This site asks a binder to cover a patch of exposed aromatic and aliphatic side chains on a β-sheet while also accommodating the charges and backbone polar groups around its rim. The target is a 2Fe-2S ferredoxin from Cyanophyceae, possibly one domain of the full protein, and the binder is a helical minibinder of 75 residues.

Target sequence: MQLFDNMSYPQKRFVMVCQHSSCSVQGASELLLAWQTAALPEDVIVMTSGCQGQCSTSPTVRIIPEETWYCRVKPEDVSQIVEEHLKNGQPVERLLHPRIHAQ

Starting binder: SNIYEYFRRIENASSEAEIREIVREGIRDFHRELGAPEEALDWLLRLLDEAHFHTKKQFKEFLEFAVQYLARAAS

Here is the predicted structure of the unmutated complex.
Amino acid sequence: MQLFDNMSYPQKRFVMVCQHSSCSVQGASELLLAWQTAALPEDVIVMTSGCQGQCSTSPTVRIIPEETWYCRVKPEDVSQIVEEHLKNGQPVERLLHPRIHAQ
Amino acid sequence: SNIYEYFRRIENASSEAEIREIVREGIRDFHRELGAPEEALDWLLRLLDEAHFHTKKQFKEFLEFAVQYLARAAS
């Protein structure tokens, strides 16, 4: 058993930033930069992934392991996700993926 | 299994494909040792396939995340 794995570390979370490459949305670099410069909690790691959806939902951001999916995320939305969701546990409803989180 | 041995192997690897196999091996080894559900293993391997990594550090961070996830899923 690794001692550092069991000490005061919470379960790490990933912010998976993905977008549909065939869309004209300027995205991956600007959005990724916004995430990389955000004041994230210590347990949050930013990563990118391949296309997860259609142009209408791109760019998609997933919060892992909880599987909260956000759609059409712009760089200016990042601070709201960080403060409301990642720090305070309140998903940003206007950005939720309509098909995954319809219920 | 000792997660630092996998970290050492990642640092010594010469290609991304090699690193991905090391991480996959670690996930499978820790899954077996911790007794986590098969769906946890399947989900982690799919997530590894989807994720884009740019540095060896990111691969190590992913493996650390995976082990934490497996441990919680087993408890």
């Amino acid at each position: 058993m690794q001692l550092f794995d069991n000490m005061s570390y919470p379960q790490k979370r990933f912010v998976m930033v993905c977008q549909h490459s065939s869309c004209s949305v300027q995205g991956a670099s600007e959005l990724l930069l916004a995430w990389q410069t955000a004041a994230l909690p210590e347990d949050v790691i930013v990563m990118t992934s391949g296309c997860q959806g259609q142009c209408s939902t791109s760019p998609t951001v997933r919060i892992i392991p909880e599987e909260t999916w956000y759609c059409r995320v712009k760089p200016e939305d990042v601070s709201q996700i960080v403060e409301e969701h990642l720090k305070n546990g309140q998903p940003v409803e206007r950005l939720l993926h309509p098909r995954i989180h319809a219920q | 299994s000792n997660i630092y041995e996998y970290f050492r192997r990642i640092e010594n690897a010469s290609s991304e494909a090699e690193i991905r196999e090391i991480v996959r091996e670690g996930i499978r080894d820790f899954h077996r040792e911790l007794g986590a559900p098969e769906e946890a293993l399947d989900w982690l391997l799919r997530l590894l396939d989807e994720a884009h990594f740019h540095t060896k550090k990111q691969f190590k961070e992913f493996l650390e995340f995976a082990v934490q996830y497996l441990a919680r899923a087993a408890s």

All structures and outcomes here are model predictions, so experiments might show something different. Each round is compared with the parent sequence, meaning the best design up to that point.

Round 1 evaluates glutamate 50 to alanine, phenylalanine 53 to leucine and phenylalanine 65 to aspartate, and the result is predicted to be a far looser binder than the parent sequence. In the parent, binder Glu50 forms a salt bridge with target Arg62, and binder Phe53 rests on target Met47. Phe65, on the binder's fourth helix, sits among target Lys12, Phe14, Ile64 and Pro65. The variant has no reliable bound arrangement. Burying a carboxylate in that largely nonpolar patch is a plausible cause, though the edits cannot be separated.

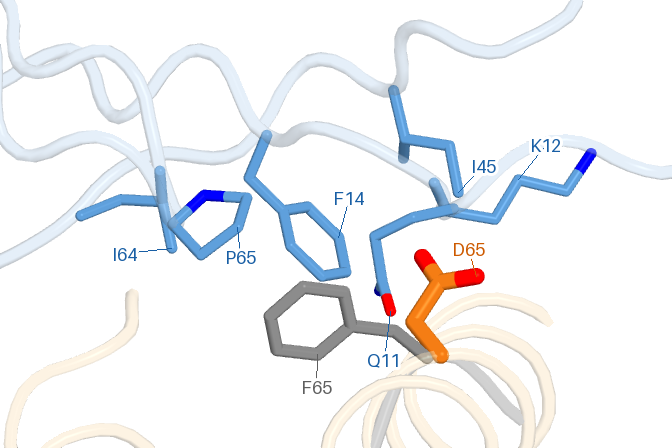
Phenylalanine 65 to aspartate, overlaid on the parent's pose near target Lys12, Phe14, Ile64 and Pro65, with the old side chain gray, the new one orange and target residues blue. Dashes in these pictures mark polar contacts in a single prediction; the discussion ignores those that don't recur across predictions.

If phenylalanine 65 to tyrosine is made alone, as in round 2, predicted binding is far poorer. The binder can no longer be placed with confidence, although tyrosine adds only a hydroxyl. The likely reading is that the space by target Phe14, Ile64 and Pro65 lacks either room or a hydrogen-bond partner for that group.

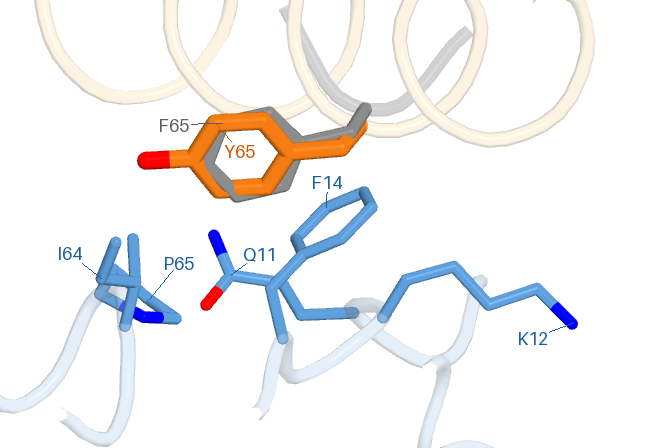
Phenylalanine 65 to tyrosine, beside target Gln11, Lys12, Phe14, Ile64 and Pro65.

In round 3, with tryptophan 43 to alanine, phenylalanine 65 to glutamine and glutamine 68 to methionine, the modelled interaction suffers badly. Trp43, on the binder's third helix, ordinarily covers target Ile64 and Pro65 and hydrogen-bonds to target Glu67, while binder Gln68 bonds to the backbone of target Lys12. No dependable complex emerges. Removing two aromatic rings from the same patch probably leaves too little nonpolar contact, but no single edit can be blamed.

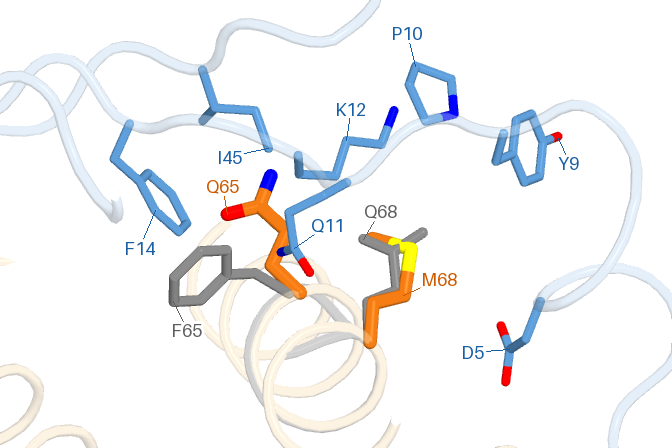
Phenylalanine 65 to glutamine and glutamine 68 to methionine, overlaid on the parent's pose near target Tyr9, Gln11, Lys12 and Phe14.

With glutamine 68 to phenylalanine in round 4, the predicted interaction is essentially undisturbed. This fourth-helix position gives up its hydrogen bond to the target Lys12 backbone and lies against target Phe4, Tyr9 and Gln11. Binder Arg72 also loses its hydrogen bond to target Gln11. New packing seems to offset the lost polar contacts, and the starting design remains the parent sequence.

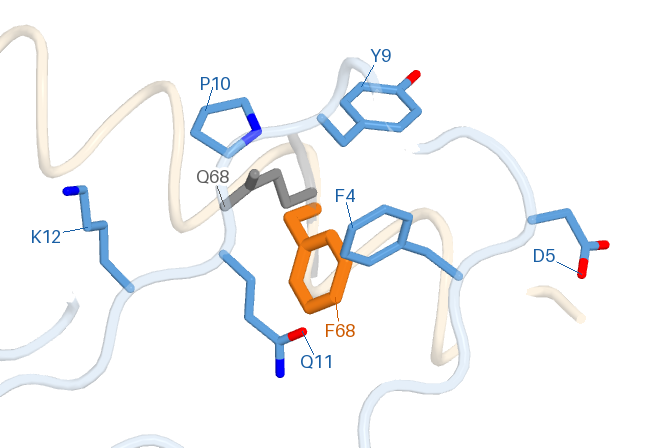
Glutamine 68 to phenylalanine, with target Phe4, Tyr9, Gln11 and Lys12.

When isoleucine 19 to methionine is introduced in round 5, the computed verdict for binding is improvement. The position lies on the binder's second helix, and neither side chain keeps up any contact with the target. Elsewhere, binder His52 gains a hydrogen bond to target Thr48, but the contacts do not show how the edit would cause this. Met19 is carried forward.

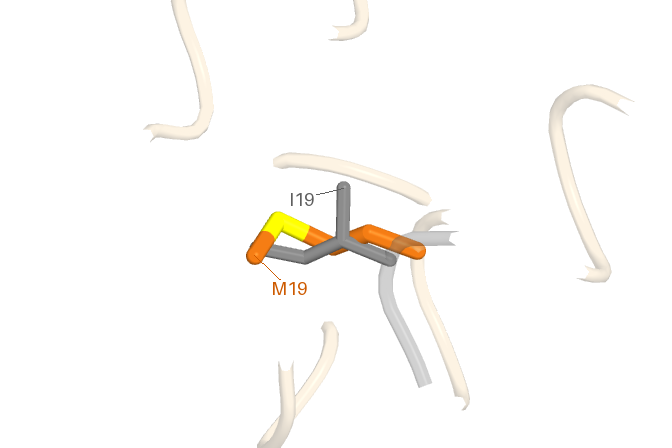
Isoleucine 19 to methionine, with no target residue near enough to draw.

Applied to the new parent sequence in round 6, glutamine 68 to phenylalanine is predicted to be about neutral for binding. Here the glutamine bonds to the backbones of target Pro10 and Lys12, whereas the ring only grazes target Pro10 and Gln11. Two neutral results suggest that these hydrogen bonds bring little net benefit. The edit is not kept.

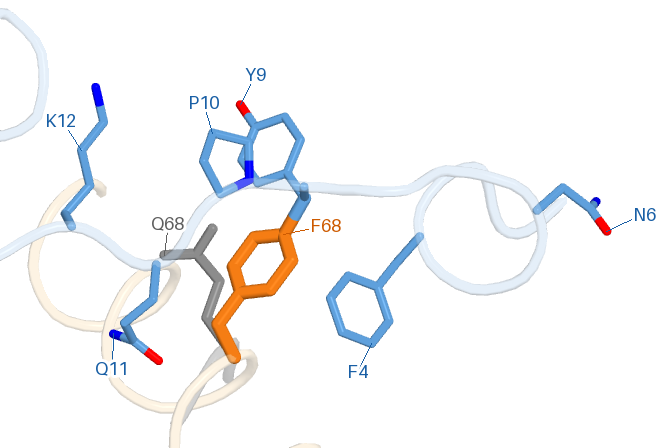
Glutamine 68 to phenylalanine, near target Phe4, Tyr9, Pro10, Gln11 and Lys12.

Round 7 evaluates glutamate 61 to tryptophan, and the result is a tighter predicted binder than the parent sequence. On the fourth helix, the glutamate touches only target Ile45, while the indole spreads over target Lys12, Asp43, Val44 and Ile45. Binder Glu64 also gains a salt bridge with target Lys12, and binder Ala51 meets target Met16. The broader coverage probably accounts for the gain, and Trp61 joins the parent sequence.

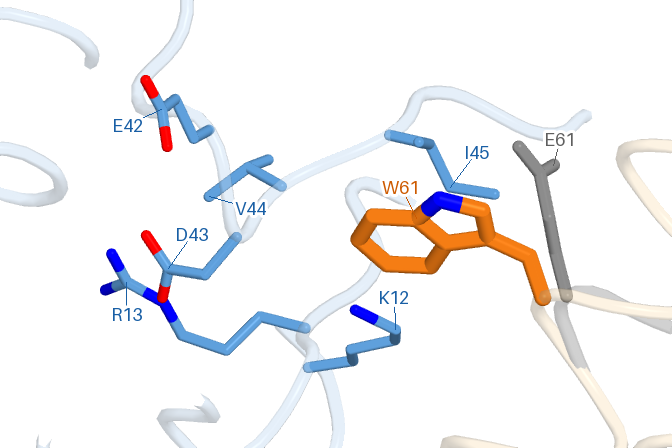
Glutamate 61 to tryptophan, alongside target Lys12, Asp43, Val44 and Ile45.

If histidine 52 to leucine, tryptophan 61 to aspartate and glutamine 68 to glutamate are made, as in round 8, binding is expected to be poorer. In the binder's loop, Leu52 preserves the backbone pairing with target Thr48 but loses histidine's other hydrogen bonds to target Thr48 and Gly50. Binder Asp61 reaches only target Ile45, and binder Glu68 just brushes target Tyr9 and Gln11. Any of these losses could contribute.

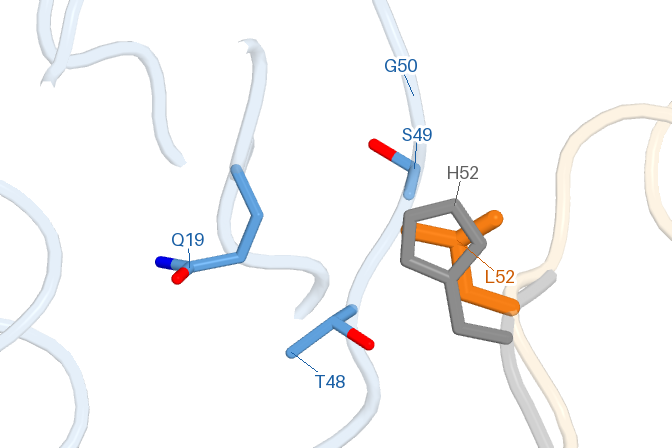
Histidine 52 to leucine, with target Gln19, Thr48, Ser49 and Gly50.

In round 9, the modelled interaction between the target and the alanine 51 to glutamine variant suffers greatly. Alanine in this loop position touches target Met16, and glutamine reaches target Phe14 as well. However, binder His52 loses a hydrogen bond to target Thr48, and binder Trp61 leaves target Asp43 and Val44. An amide is costly to strip of water against nonpolar side chains, and here it may also displace its neighbours.

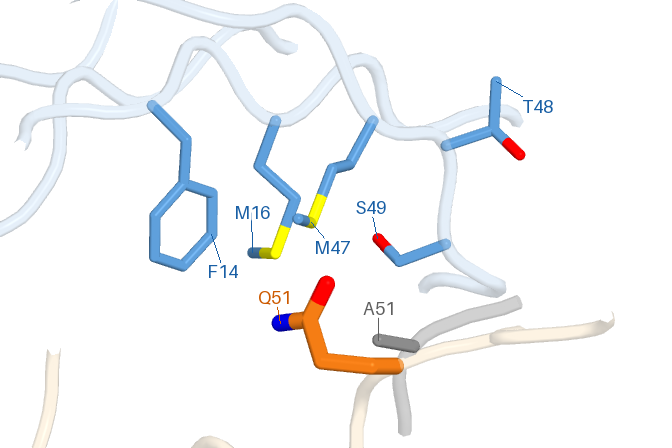
Alanine 51 to glutamine, among target Phe14, Met16, Met47 and Thr48.

Due to phenylalanine 53 to valine, phenylalanine 65 to tyrosine and glutamine 68 to methionine in round 10, the predicted interaction is severely undermined. The binder's placement is too uncertain to assign contacts. Valine may be too short to replace the loop phenylalanine against target Met47, but tyrosine at binder position 65 is enough for a similar drop in round 2.

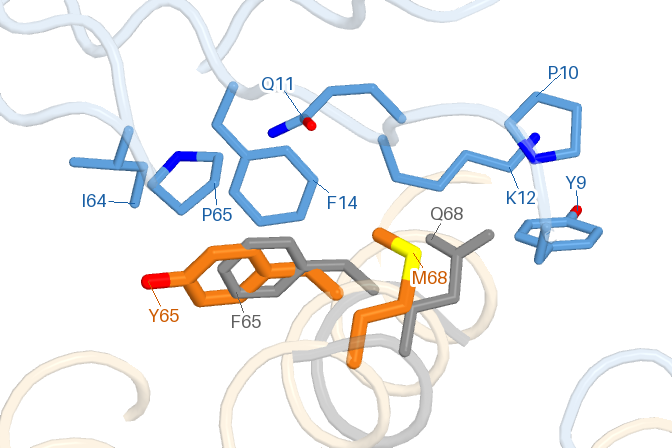
Phenylalanine 65 to tyrosine and glutamine 68 to methionine, by target Gln11, Lys12, Phe14, Ile64 and Pro65.

When tryptophan 61 to histidine is introduced in round 11, the computed verdict for binding is a large impairment. The smaller, more polar ring keeps target Ile45 but gives up target Lys12, Asp43 and Val44. Binder Ala51 and Gln58 also lose touch with target Met16 and Met47, respectively. In this parent, an aromatic ring as such appears to be no substitute for the breadth of the indole.

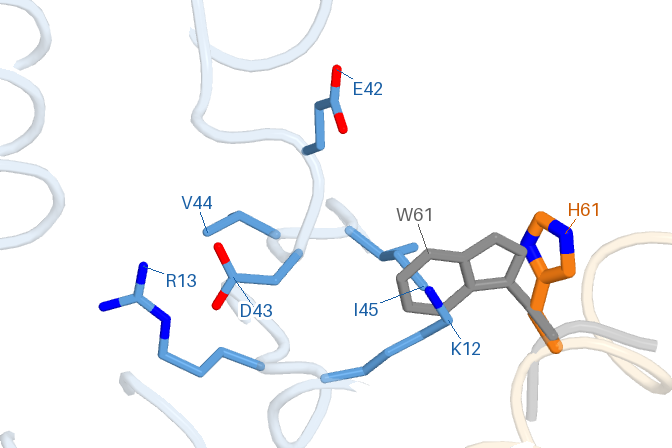
Tryptophan 61 to histidine, near target Lys12, Asp43, Val44 and Ile45.

Applied to the parent sequence in round 12, phenylalanine 62 to tryptophan disfavors predicted binding. This fourth-helix residue lies against target Phe14, and tryptophan retains that contact while adding target Met47. The contacts do not explain the decline, although the bulkier ring may fit less comfortably.

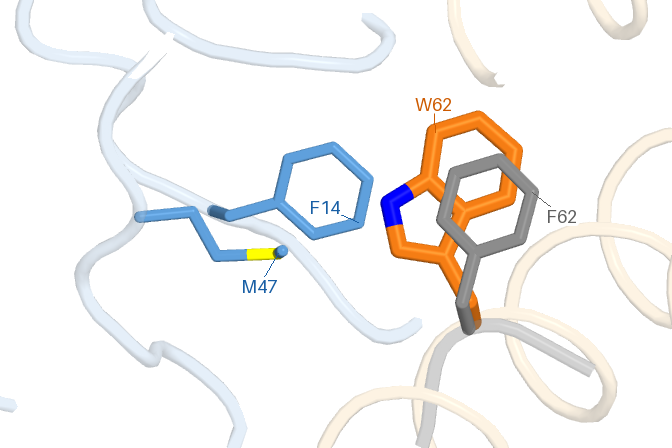
Phenylalanine 62 to tryptophan, with target Phe14 and Met47.

Round 13 evaluates arginine 72 to leucine, and the modelled binder is far looser than the parent sequence. Near the end of the fourth helix, arginine both lies against and hydrogen-bonds to target Gln11. Leucine meets target Tyr9 and Pro10 instead. Binder Phe65 and Tyr69 also pick up target Pro10, while binder Gln68 loses its bond to that residue and its contact with target Gln11. The target loop appears to sit differently, in an arrangement whose new packing does not repay the losses.

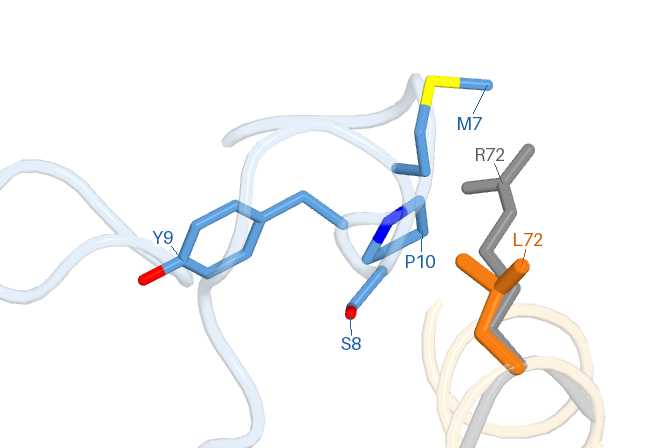
Arginine 72 to leucine, with the parent binder overlaid on the variant's pose beside target Met7, Ser8, Tyr9 and Pro10.

If tryptophan 61 to methionine, glutamate 64 to serine and glutamine 68 to valine are made, as in round 14, binding is expected to be poorer. Binder Met61 retains only target Ile45, and binder Ser64 cannot form the salt bridge to target Lys12. Binder Val68 exchanges hydrogen bonds to the target backbone for contact with target Phe4 and Tyr9. A similar exchange is neutral in round 4, which casts suspicion on the other two edits without isolating either.

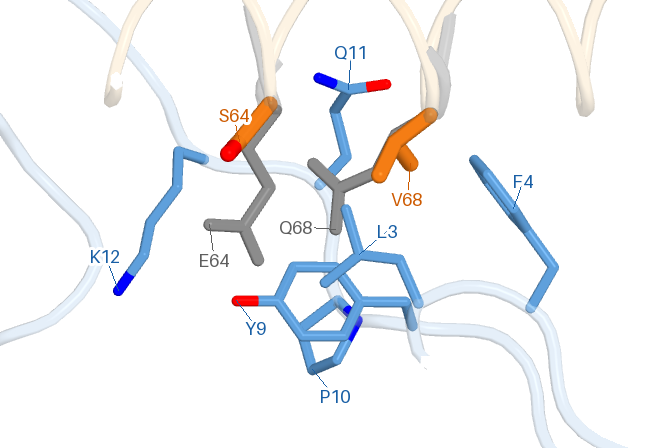
Glutamine 68 to valine and glutamate 64 to serine, near target Phe4, Tyr9, Gln11 and Lys12.

In round 15, with leucine 47 to valine, glutamate 50 to asparagine and phenylalanine 65 to tyrosine, the predicted interaction suffers heavily. On the parent's third helix, Leu47 touches target Ile64 and Glu50 pairs with target Arg62. The edits shorten the first and neutralize the second, and no trustworthy pose results. Because binder Tyr65 is present again, the round says little about those two positions.

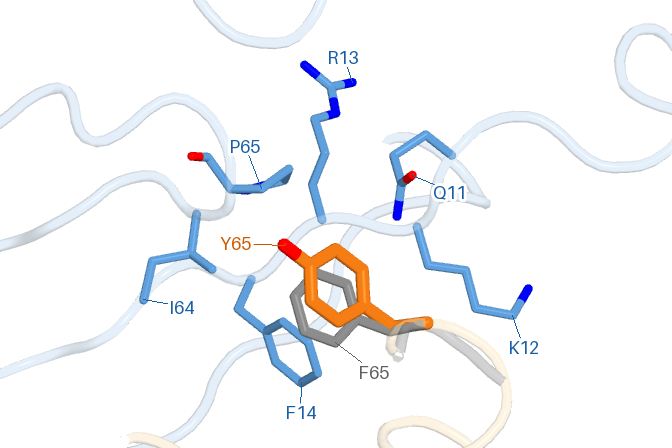
Phenylalanine 65 to tyrosine, overlaid on the parent's pose among target Lys12, Phe14, Ile64 and Pro65.

Due to leucine 48 to alanine, alanine 51 to leucine and tryptophan 61 to glutamate in round 16, the predicted interaction is reinforced. Binder Leu51 spans target Met16 and Met47, and binder Leu47 regains target Met16. Position 48, on the binder's third helix, has no lasting target contact before or after. Binder Glu61 touches only target Ile45, and the salt bridge from binder Glu64 to target Lys12 disappears. Leucine suits the two methionines and may outweigh the loss of the indole, but no variant tests it alone. All three edits are kept.

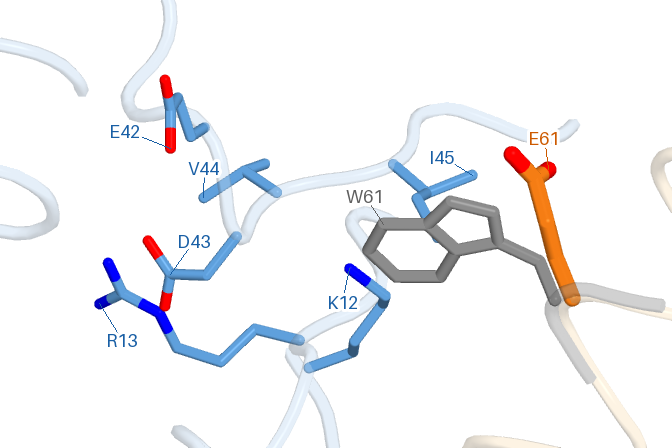
Tryptophan 61 to glutamate, alongside target Lys12, Asp43, Val44 and Ile45.

The round 16 variant is the best overall, with far better predicted binding than the start. It differs from the start by Met19, Ala48 and Leu51, since position 61 is glutamate again.

Final binder: SNIYEYFRRIENASSEAEMREIVREGIRDFHRELGAPEEALDWLLRLADELHFHTKKQFKEFLEFAVQYLARAAS

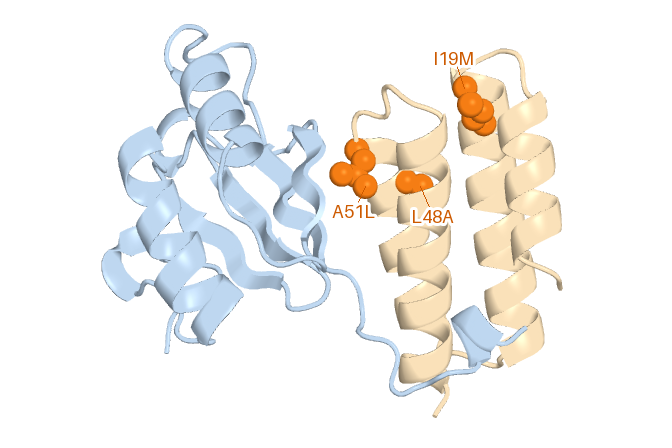
The whole final complex, with the target pale blue, the binder pale orange and the side chains that differ from the start as orange spheres.

The predictions favor a binder with a closely fitted nonpolar center. Binder Phe65 lies against target Phe14, Ile64 and Pro65, supported by binder Trp43, Leu47 and Phe62, while binder Leu51 and Phe53 cover the methionines of the target sheet. At the rim, the best design keeps binder Glu50 paired with target Arg62, binder His52 bonded to target Thr48 and Gly50, and binder Arg72 against target Gln11. Binder position 68 accepts glutamine or phenylalanine. At position 61, tryptophan is favored over glutamate or histidine in single edits, yet glutamate serves alongside Ala48 and Leu51. Methionine is favored at binder position 19, away from the interface.

The predictions argue against replacing binder Phe65, even with tyrosine, and against glutamine at position 51, tryptophan at 62 and leucine at 72. Those last three each reach new target residues and still bind worse in the model, so the size and polarity of a side chain appear to matter more here than how many residues it touches.